# Fitting a minibinder to an anti-sigma factor antagonist

How should a small protein cover a helical surface where nonpolar side chains lie among hydroxyl groups and acids? Burying the former is usually favorable, while burying the latter without partners is costly. This is the problem facing a 63-residue minibinder against an anti-sigma factor antagonist from Leptospiraceae. All structures and binding outcomes here are computed predictions, and experiments might disagree.

Target sequence: MSEDFRIFVDLAVSVPIIHIEGEITSEADETILEKYESIPEGKRDRVILNFQGTSYINSAGIATLISLITKASEAKRKIEFAGLNEHFRKVMDIVGLADFVLIHNSLQEALK

Starting binder: MSEKEILMRVFRRAERNGGAELFLRLIGAFPNVELVEKRESEEGVYFRIKIDGVPFEAYVRRQ

Folding the sequences together gives this model.
């Protein structure tokens, strides 16, 4: 693992935030799921993924995000996205992921 | 929206826009999705899958 990929959970506000930095590729699959599962179950009803530090995603990363969304949907919990760039907008269009998650223009807007 | 409805829409979109590699990775990402048949050709890949036991056919063109 020589890439500058980093994921961390932020519990400083009432809604948990998963901050993702770097590129979302095959190395991200277990890490994103692990960070989501590290959030106490009583706080998982609404979780925000912050993509402000993320510039790129490939097919493995897309599959990971969809797996997370379907896992949350199975548990009747909500995943929301914030901080998407133009590359991510194209990715969302490829599989229609925007139809399944609430997307905010910024993290600050998500937290209102 | 149910998980099955989400997956049906995702696989339909991946067929149109995502390519065969993504389609195959999505099949492997979900325990409730089964690959029944895969046939490759010069122009694309034919997939027959089951999503929660419901048949779904796709032809994913090579770019």
């Amino acid at each position: 693992m020589s890439e500058d990929f980093r994921i961390f959970v932020d519990l400083a506000v009432s809604v948990p935030i998963i901050h993702i930095e770097g590129e979302i590729t095959s190395e991200a699959d277990e890490t994103i799921l692990e960070k989501y599962e590290s959030i106490p179950e009583g706080k998982r009803d609404r979780v925000i993924l912050n993509f402000q530090g993320t510039s790129y995603i490939n097919s493995a990363g897309i599959a990971t995000l969809i797996s997370l969304i379907t896992k949350a949907s199975e548990a009747k919990r909500k995943i929301e996205f914030a901080g998407l760039n133009e590359h991510f907008r194209k990715v969302m269009d490829i599989v229609g992921l925007a139809d399944f998650v609430l997307i905010h223009n910024s993290l600050q807007e998500a937290l209102k | 929206m149910s998980e099955k409805e989400i997956l049906m829409r995702v696989f339909r979109r991946a067929e149109r826009n995502g390519g065969a590699e993504l389609f195959l990775r999505l099949i492997g990402a979900f325990p409730n999705v089964e690959l029944v048949e895969k046939r490759e050709s010069e122009e694309g890949v034919y997939f027959r899958i089951k999503i929660d036991g419901v048949p779904f056919e796709a032809y994913v063109r090579r770019q």

Every edit is made in the binder. Each variant is compared with the current lead, initially the starting binder.

## 1. Positions 3 and 21

Are glutamate 3 to phenylalanine and glutamate 21 to leucine tolerated without loss of predicted affinity?

No, predicted affinity falls. In the lead, Glu3 in helix 1 rests against target Thr70 and Glu74, while Glu21 in helix 2 grazes target Ser59. The variant has no reliable bound structure, so the contacts leave the loss unexplained.

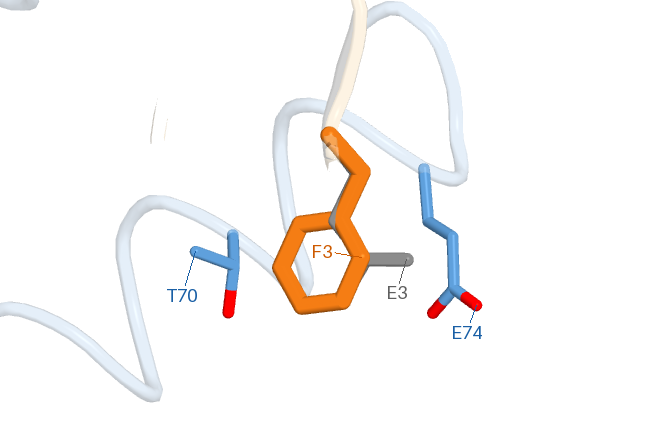
Glutamate 3 to phenylalanine, overlaid on the lead's pose near target Thr70 and Glu74, with the old side chain gray, the new orange and target residues blue. In every panel, a dashed line is a polar contact in that particular model; the text follows the consensus of the predictions, so the two can differ.

## 2. Positions 13 and 21

Is arginine 13 to glutamate, with glutamate 21 to glutamine, an upgrade or a downgrade?

A predicted downgrade. Binder Arg13 lies against target Val95 and Gly96 and forms a salt bridge with Asp99. An acid here might repel that aspartate, but the variant's placement is uncertain and either edit could be responsible.

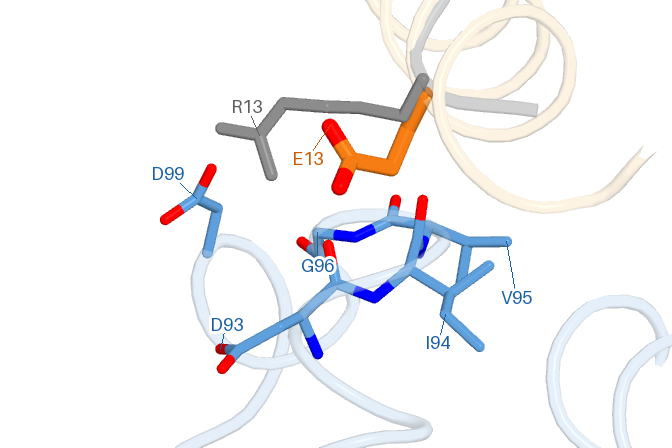
Arginine 13 to glutamate, overlaid near target Val95, Gly96 and Asp99.

## 3. Positions 10 and 30

Do valine 10 to phenylalanine and phenylalanine 30 to glutamate weaken modelled binding?

Yes, modelled binding is weaker. Binder Val10 touches target Ile66 and Phe100; binder Phe30, in a loop, covers target Ile66, Ser67 and Thr70. No dependable pose emerges, perhaps through crowding at position 10 or charge replacing a packed ring at 30.

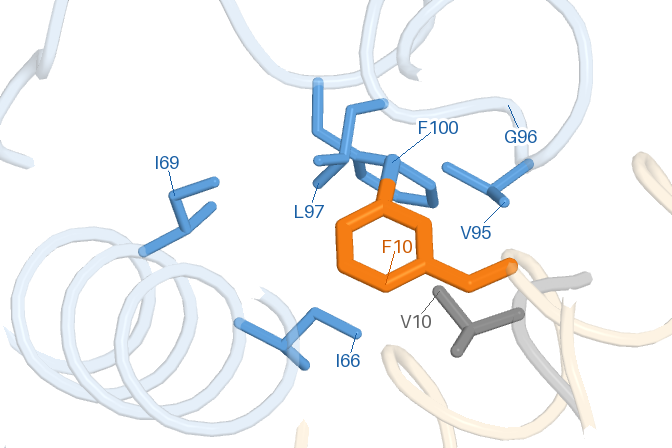
Valine 10 to phenylalanine, beside target Ile66 and Phe100.

## 4. Positions 9 and 18

Can I order arginine 9 to tyrosine with glycine 18 to phenylalanine and expect to keep binding?

No, binding is predicted to drop. Binder Arg9 pairs with target Asp99 and leans on Phe100, while the binder's loop residue Gly18 skims target Ile94. The new contacts are unresolved, though a bulky ring could strain a loop shaped around glycine.

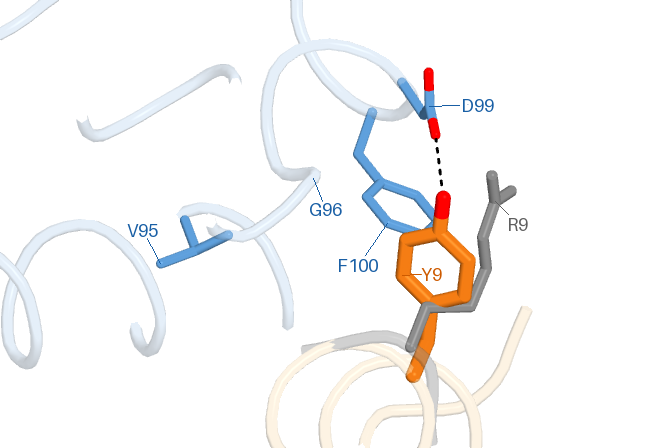
Arginine 9 to tyrosine, beside target Asp99 and Phe100.

## 5. Positions 1 and 7

Are methionine 1 to leucine and leucine 7 to glutamine tolerated?

No, computed affinity declines. Binder Met1 meets target Phe100, and binder Leu7 only brushes target Thr70. The variant cannot be placed reliably; polar glutamine may disturb helix 1's packing, but neither edit is tested alone.

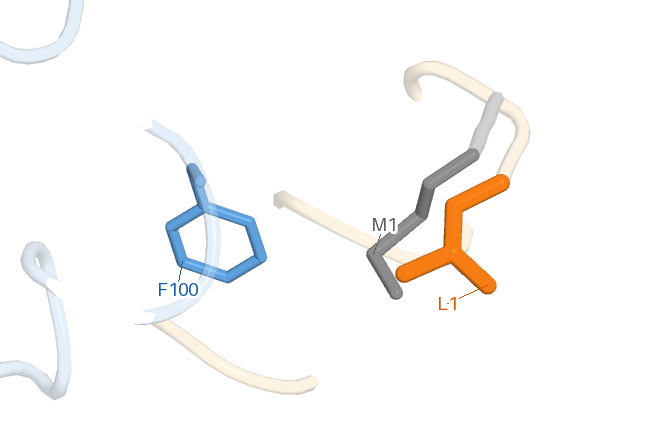
Methionine 1 to leucine, overlaid near target Phe100.

## 6. Position 22

Is the leucine 22 to methionine variant an upgrade or a downgrade?

A downgrade in predicted binding. Leu22, in the binder's helix 2, sits against target Ser59 and Ile62. Methionine is also nonpolar but yields no clear pose, suggesting that leucine's branched shape matters.

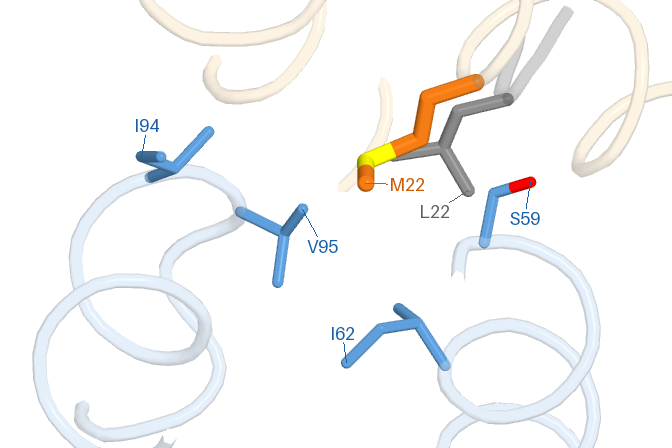
Leucine 22 to methionine, beside target Ser59 and Ile62.

## 7. Position 26

Does leucine 26 to phenylalanine weaken predicted binding?

Yes, the binder is predicted to be weaker. Its Leu26 fits against target Ala63 and Ile66. A rigid ring may be too large there, although the variant's geometry is uncertain. The starting binder remains the current lead.

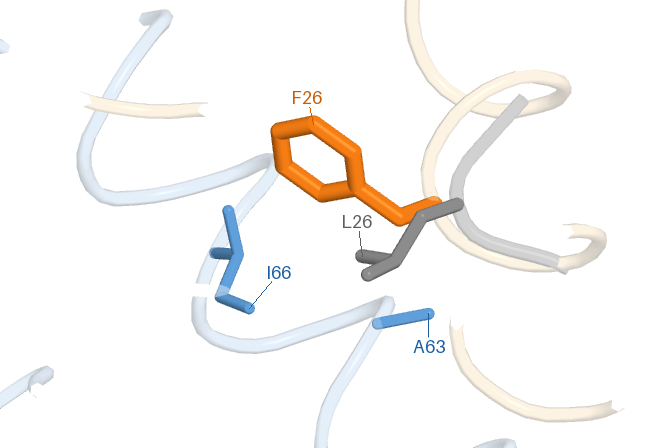
Leucine 26 to phenylalanine, overlaid near target Ala63 and Ile66.

## 8. Position 29

Can I order alanine 29 to glutamate and expect to keep binding?

Yes, binding is predicted to improve, and this becomes the current lead. Binder Ala29 hardly reaches target Ser67, whereas glutamate extends from helix 2 across target Ser59, Ala60 and Ala63, hydrogen bonding to Ser59. The longer side chain plausibly helps by covering these small residues.

Elsewhere, binder Phe30 gains target Ala63, and binder Glu3 escapes the like charge of target Glu74. Binder Val10 and Leu22 lose contact with target Phe100 and Ser59, respectively.

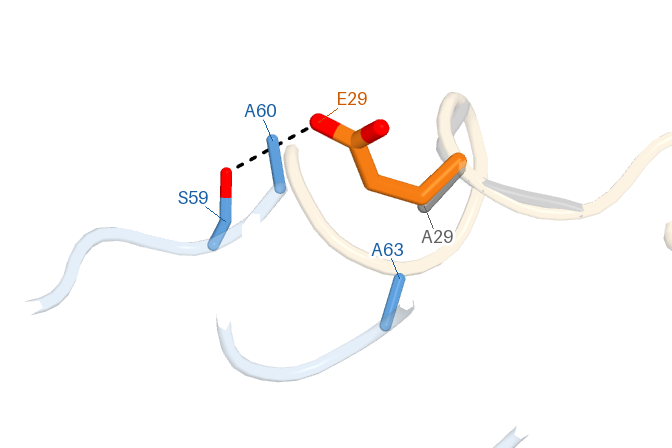
Alanine 29 to glutamate near target Ser59, Ala60 and Ala63, with the old binder overlaid on the new pose.

## 9. Positions 9 and 10

Are arginine 9 to proline and valine 10 to methionine tolerated?

No, predicted affinity falls sharply. In the lead, Arg9 meets target Phe100 and Val10 meets target Ile66; the variant has no trustworthy pose. Proline lacks a backbone amide hydrogen and may disrupt helix 1, though methionine could contribute too.

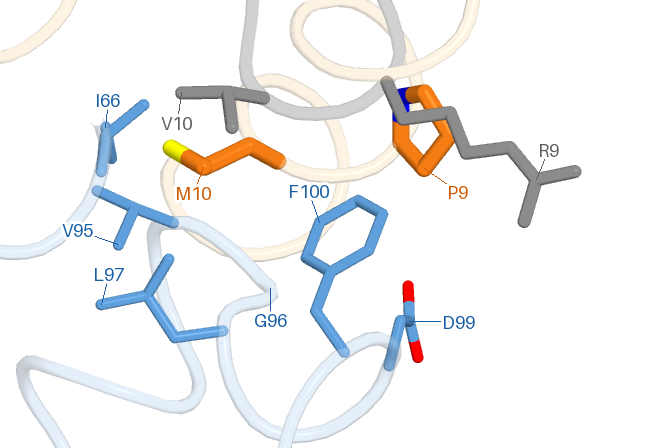
Arginine 9 to proline and valine 10 to methionine, overlaid near target Ile66 and Phe100.

## 10. Position 14

Is the alanine 14 to tryptophan variant an upgrade or a downgrade?

A large predicted downgrade. Ala14, in the binder's helix 1, lightly touches target Ile94. Tryptophan leaves the complex poorly defined, probably because its double ring exceeds the available room.

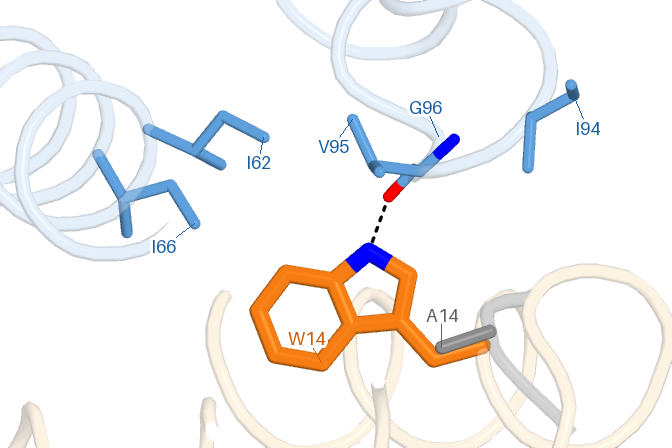
Alanine 14 to tryptophan, beside target Ile62, Ile94 and Val95.

## 11. Position 30

Does phenylalanine 30 to tyrosine weaken modelled binding?

Yes, modelled binding is far weaker. Binder Phe30 covers target Ala63 and Ile66. Tyrosine adds only a hydroxyl, yet no convincing pose remains. That group may clash or lose its surrounding water without finding a partner.

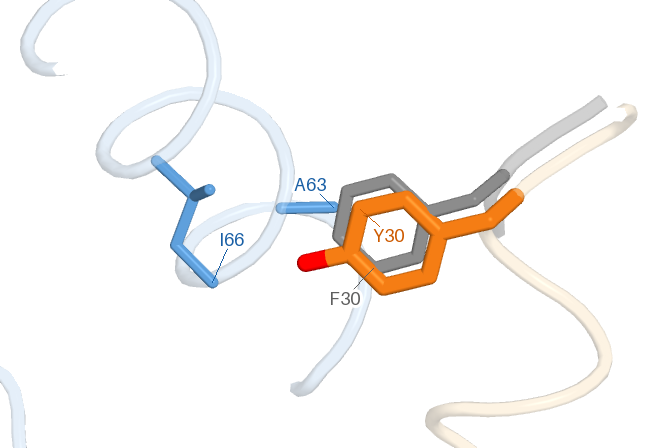
Phenylalanine 30 to tyrosine, beside target Ala63 and Ile66.

## 12. Positions 13 and 25

Can I order arginine 13 to serine with arginine 25 to glutamate and expect to keep binding?

Yes, predicted binding improves, and both edits enter the current lead. Binder Arg13 has a salt bridge to target Asp99 and a hydrogen bond to the backbone of Asp93. Serine trades these for hydrogen bonds to the target backbone at Ile94 and Gly96, still touching Val95.

Binder position 25 only grazes target Ser59, before and after. The contacts suggest that a short hydroxyl suits this stretch of backbone, but the two edits cannot be separated.

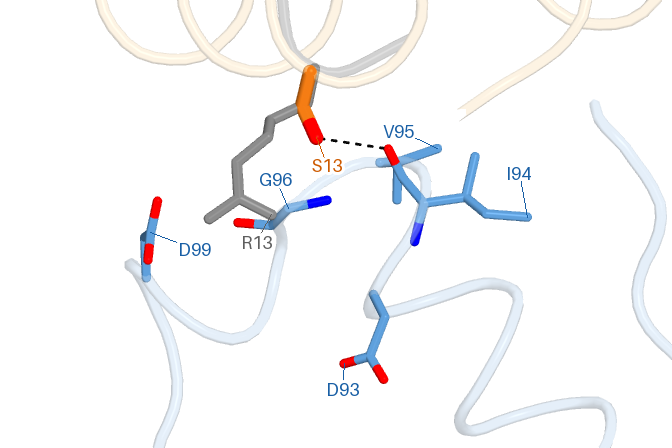
Arginine 13 to serine, beside target Asp93, Ile94, Val95, Gly96 and Asp99.

## 13. Positions 14 and 24

Are alanine 14 to isoleucine and leucine 24 to serine tolerated?

Yes, and predicted affinity even improves, so both are carried forward. Where alanine scarcely reaches, binder Ile14 nestles against target Ile94 and Val95, with a backbone-to-backbone hydrogen bond to Ile94. Binder Leu22 and Leu26 also pick up target Ile62 and Ser59, respectively.

Isoleucine may fill a space that tryptophan overfills. Binder position 24 makes no lasting target contact either way, but could act indirectly.

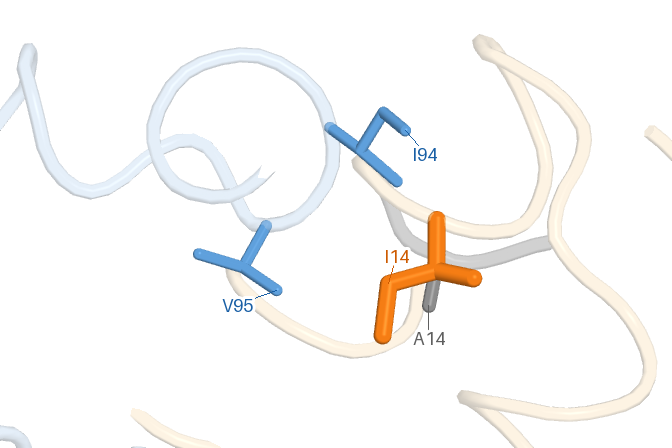
Alanine 14 to isoleucine, beside target Ile94 and Val95.

## 14. Position 9

Is the arginine 9 to methionine variant an upgrade or a downgrade?

Neither; the prediction is a sideways move, and the lead keeps arginine. Both side chains rest on target Phe100, suggesting that nonpolar contact matters more here than charge.

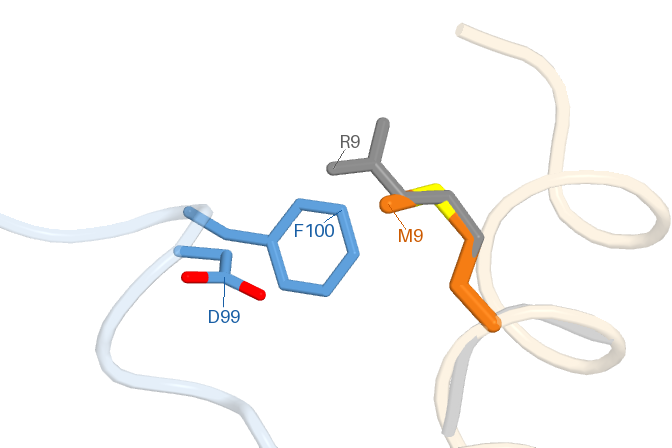
Arginine 9 to methionine, beside target Asp99 and Phe100.

## 15. Positions 6 and 26

Do isoleucine 6 to lysine and leucine 26 to arginine weaken predicted binding?

Yes, predicted binding is much weaker. Binder Ile6 contacts target Thr70 and Phe100, and binder Leu26 contacts target Ser59 and Ile62. The variant finds no secure placement, plausibly because both helices now present charges where nonpolar groups fit.

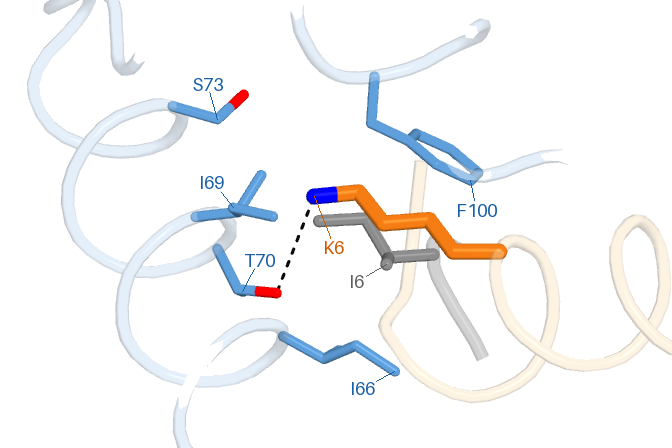
Isoleucine 6 to lysine, beside target Thr70 and Phe100.

## 16. Positions 17 and 29

Can I order asparagine 17 to histidine with glutamate 29 to glutamine and expect to keep binding?

Yes, binding is predicted to hold about steady, though neither edit is kept. Binder His17 retains asparagine's contact with target Ile94 and adds Asp93. Binder Gln29 loses the hydrogen bond but still covers target Ser59, Ala60 and Ala63. That bond may be dispensable, or histidine may compensate.

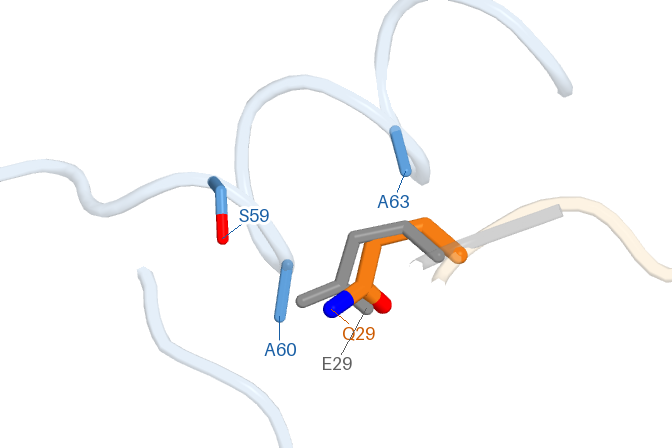
Glutamate 29 to glutamine, beside target Ser59, Ala60 and Ala63.

## 17. Position 6

Is isoleucine 6 to valine tolerated?

Yes, computed affinity is essentially unchanged, and the lead retains isoleucine. The shorter valine loses target Thr70 but still reaches Phe100, apparently preserving enough nonpolar contact.

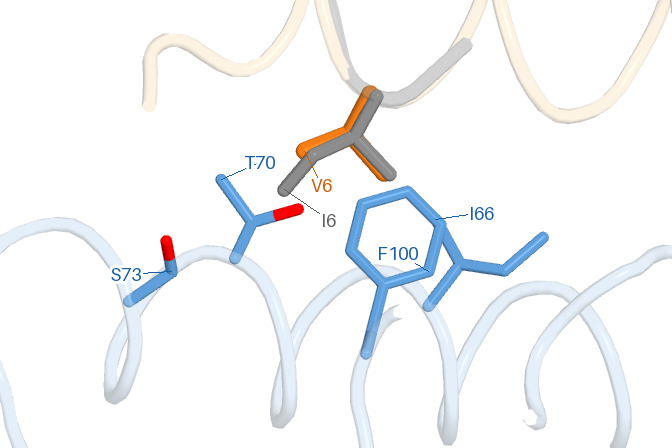
Isoleucine 6 to valine, beside target Thr70 and Phe100.

## 18. Positions 3 and 6

Is glutamate 3 to asparagine, with isoleucine 6 to aspartate, an upgrade or a downgrade?

A steep predicted downgrade. Binder Asn3 hydrogen bonds to target Thr70, which glutamate merely touches, and binder Asp6 keeps isoleucine's neighbors, target Thr70 and Phe100. Binder Leu26 gains target Ala63, but binder Met1 loses its backbone hydrogen bond to target Ser73 and its contact with Phe100. Pressing a carboxylate against an aromatic ring is a likely cost, although neither edit is isolated.

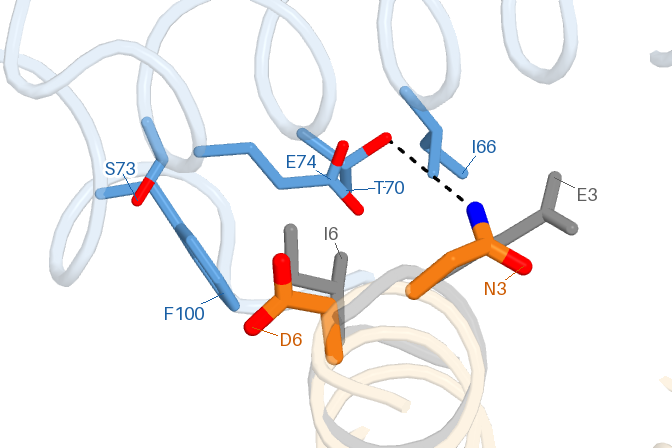
Isoleucine 6 to aspartate and glutamate 3 to asparagine, beside target Thr70, Ser73 and Phe100.

## What this target wants

Variant 13 is the best overall, predicted to bind far better than the start. It carries arginine 13 to serine, alanine 14 to isoleucine, leucine 24 to serine, arginine 25 to glutamate and alanine 29 to glutamate.

Final binder: MSEKEILMRVFRSIERNGGAELFSELIGEFPNVELVEKRESEEGVYFRIKIDGVPFEAYVRRQ

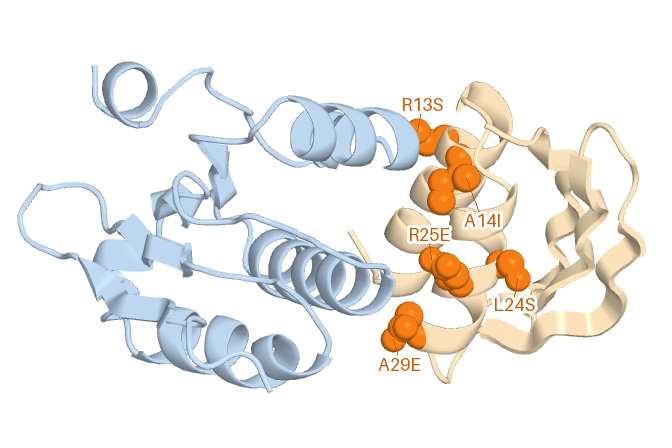
The final complex, with the target pale blue, the binder pale orange and side chains that differ from the start as orange spheres.

Along the binder's helix 1, the predictions favor nonpolar contact with target Phe100 and Ile66: isoleucine or valine at 6, the long chain of arginine or methionine at 9, and valine at 10, with Met1 just ahead of the helix. Against target Ile94 through Gly96, they favor a small hydrogen bond donor at 13 and a medium, branched side chain at 14, though each comes with a second edit.

In the binder's helix 2 and the following loop, they favor leucines at 22 and 26, a long polar side chain at 29 over target Ser59, Ala60 and Ala63, and phenylalanine at 30.

The predictions disfavor tryptophan at 14, methionine at 22, phenylalanine at 26 and tyrosine at 30. Paired edits also argue against proline within helix 1 and against charge at binder positions 6, 26 and 30.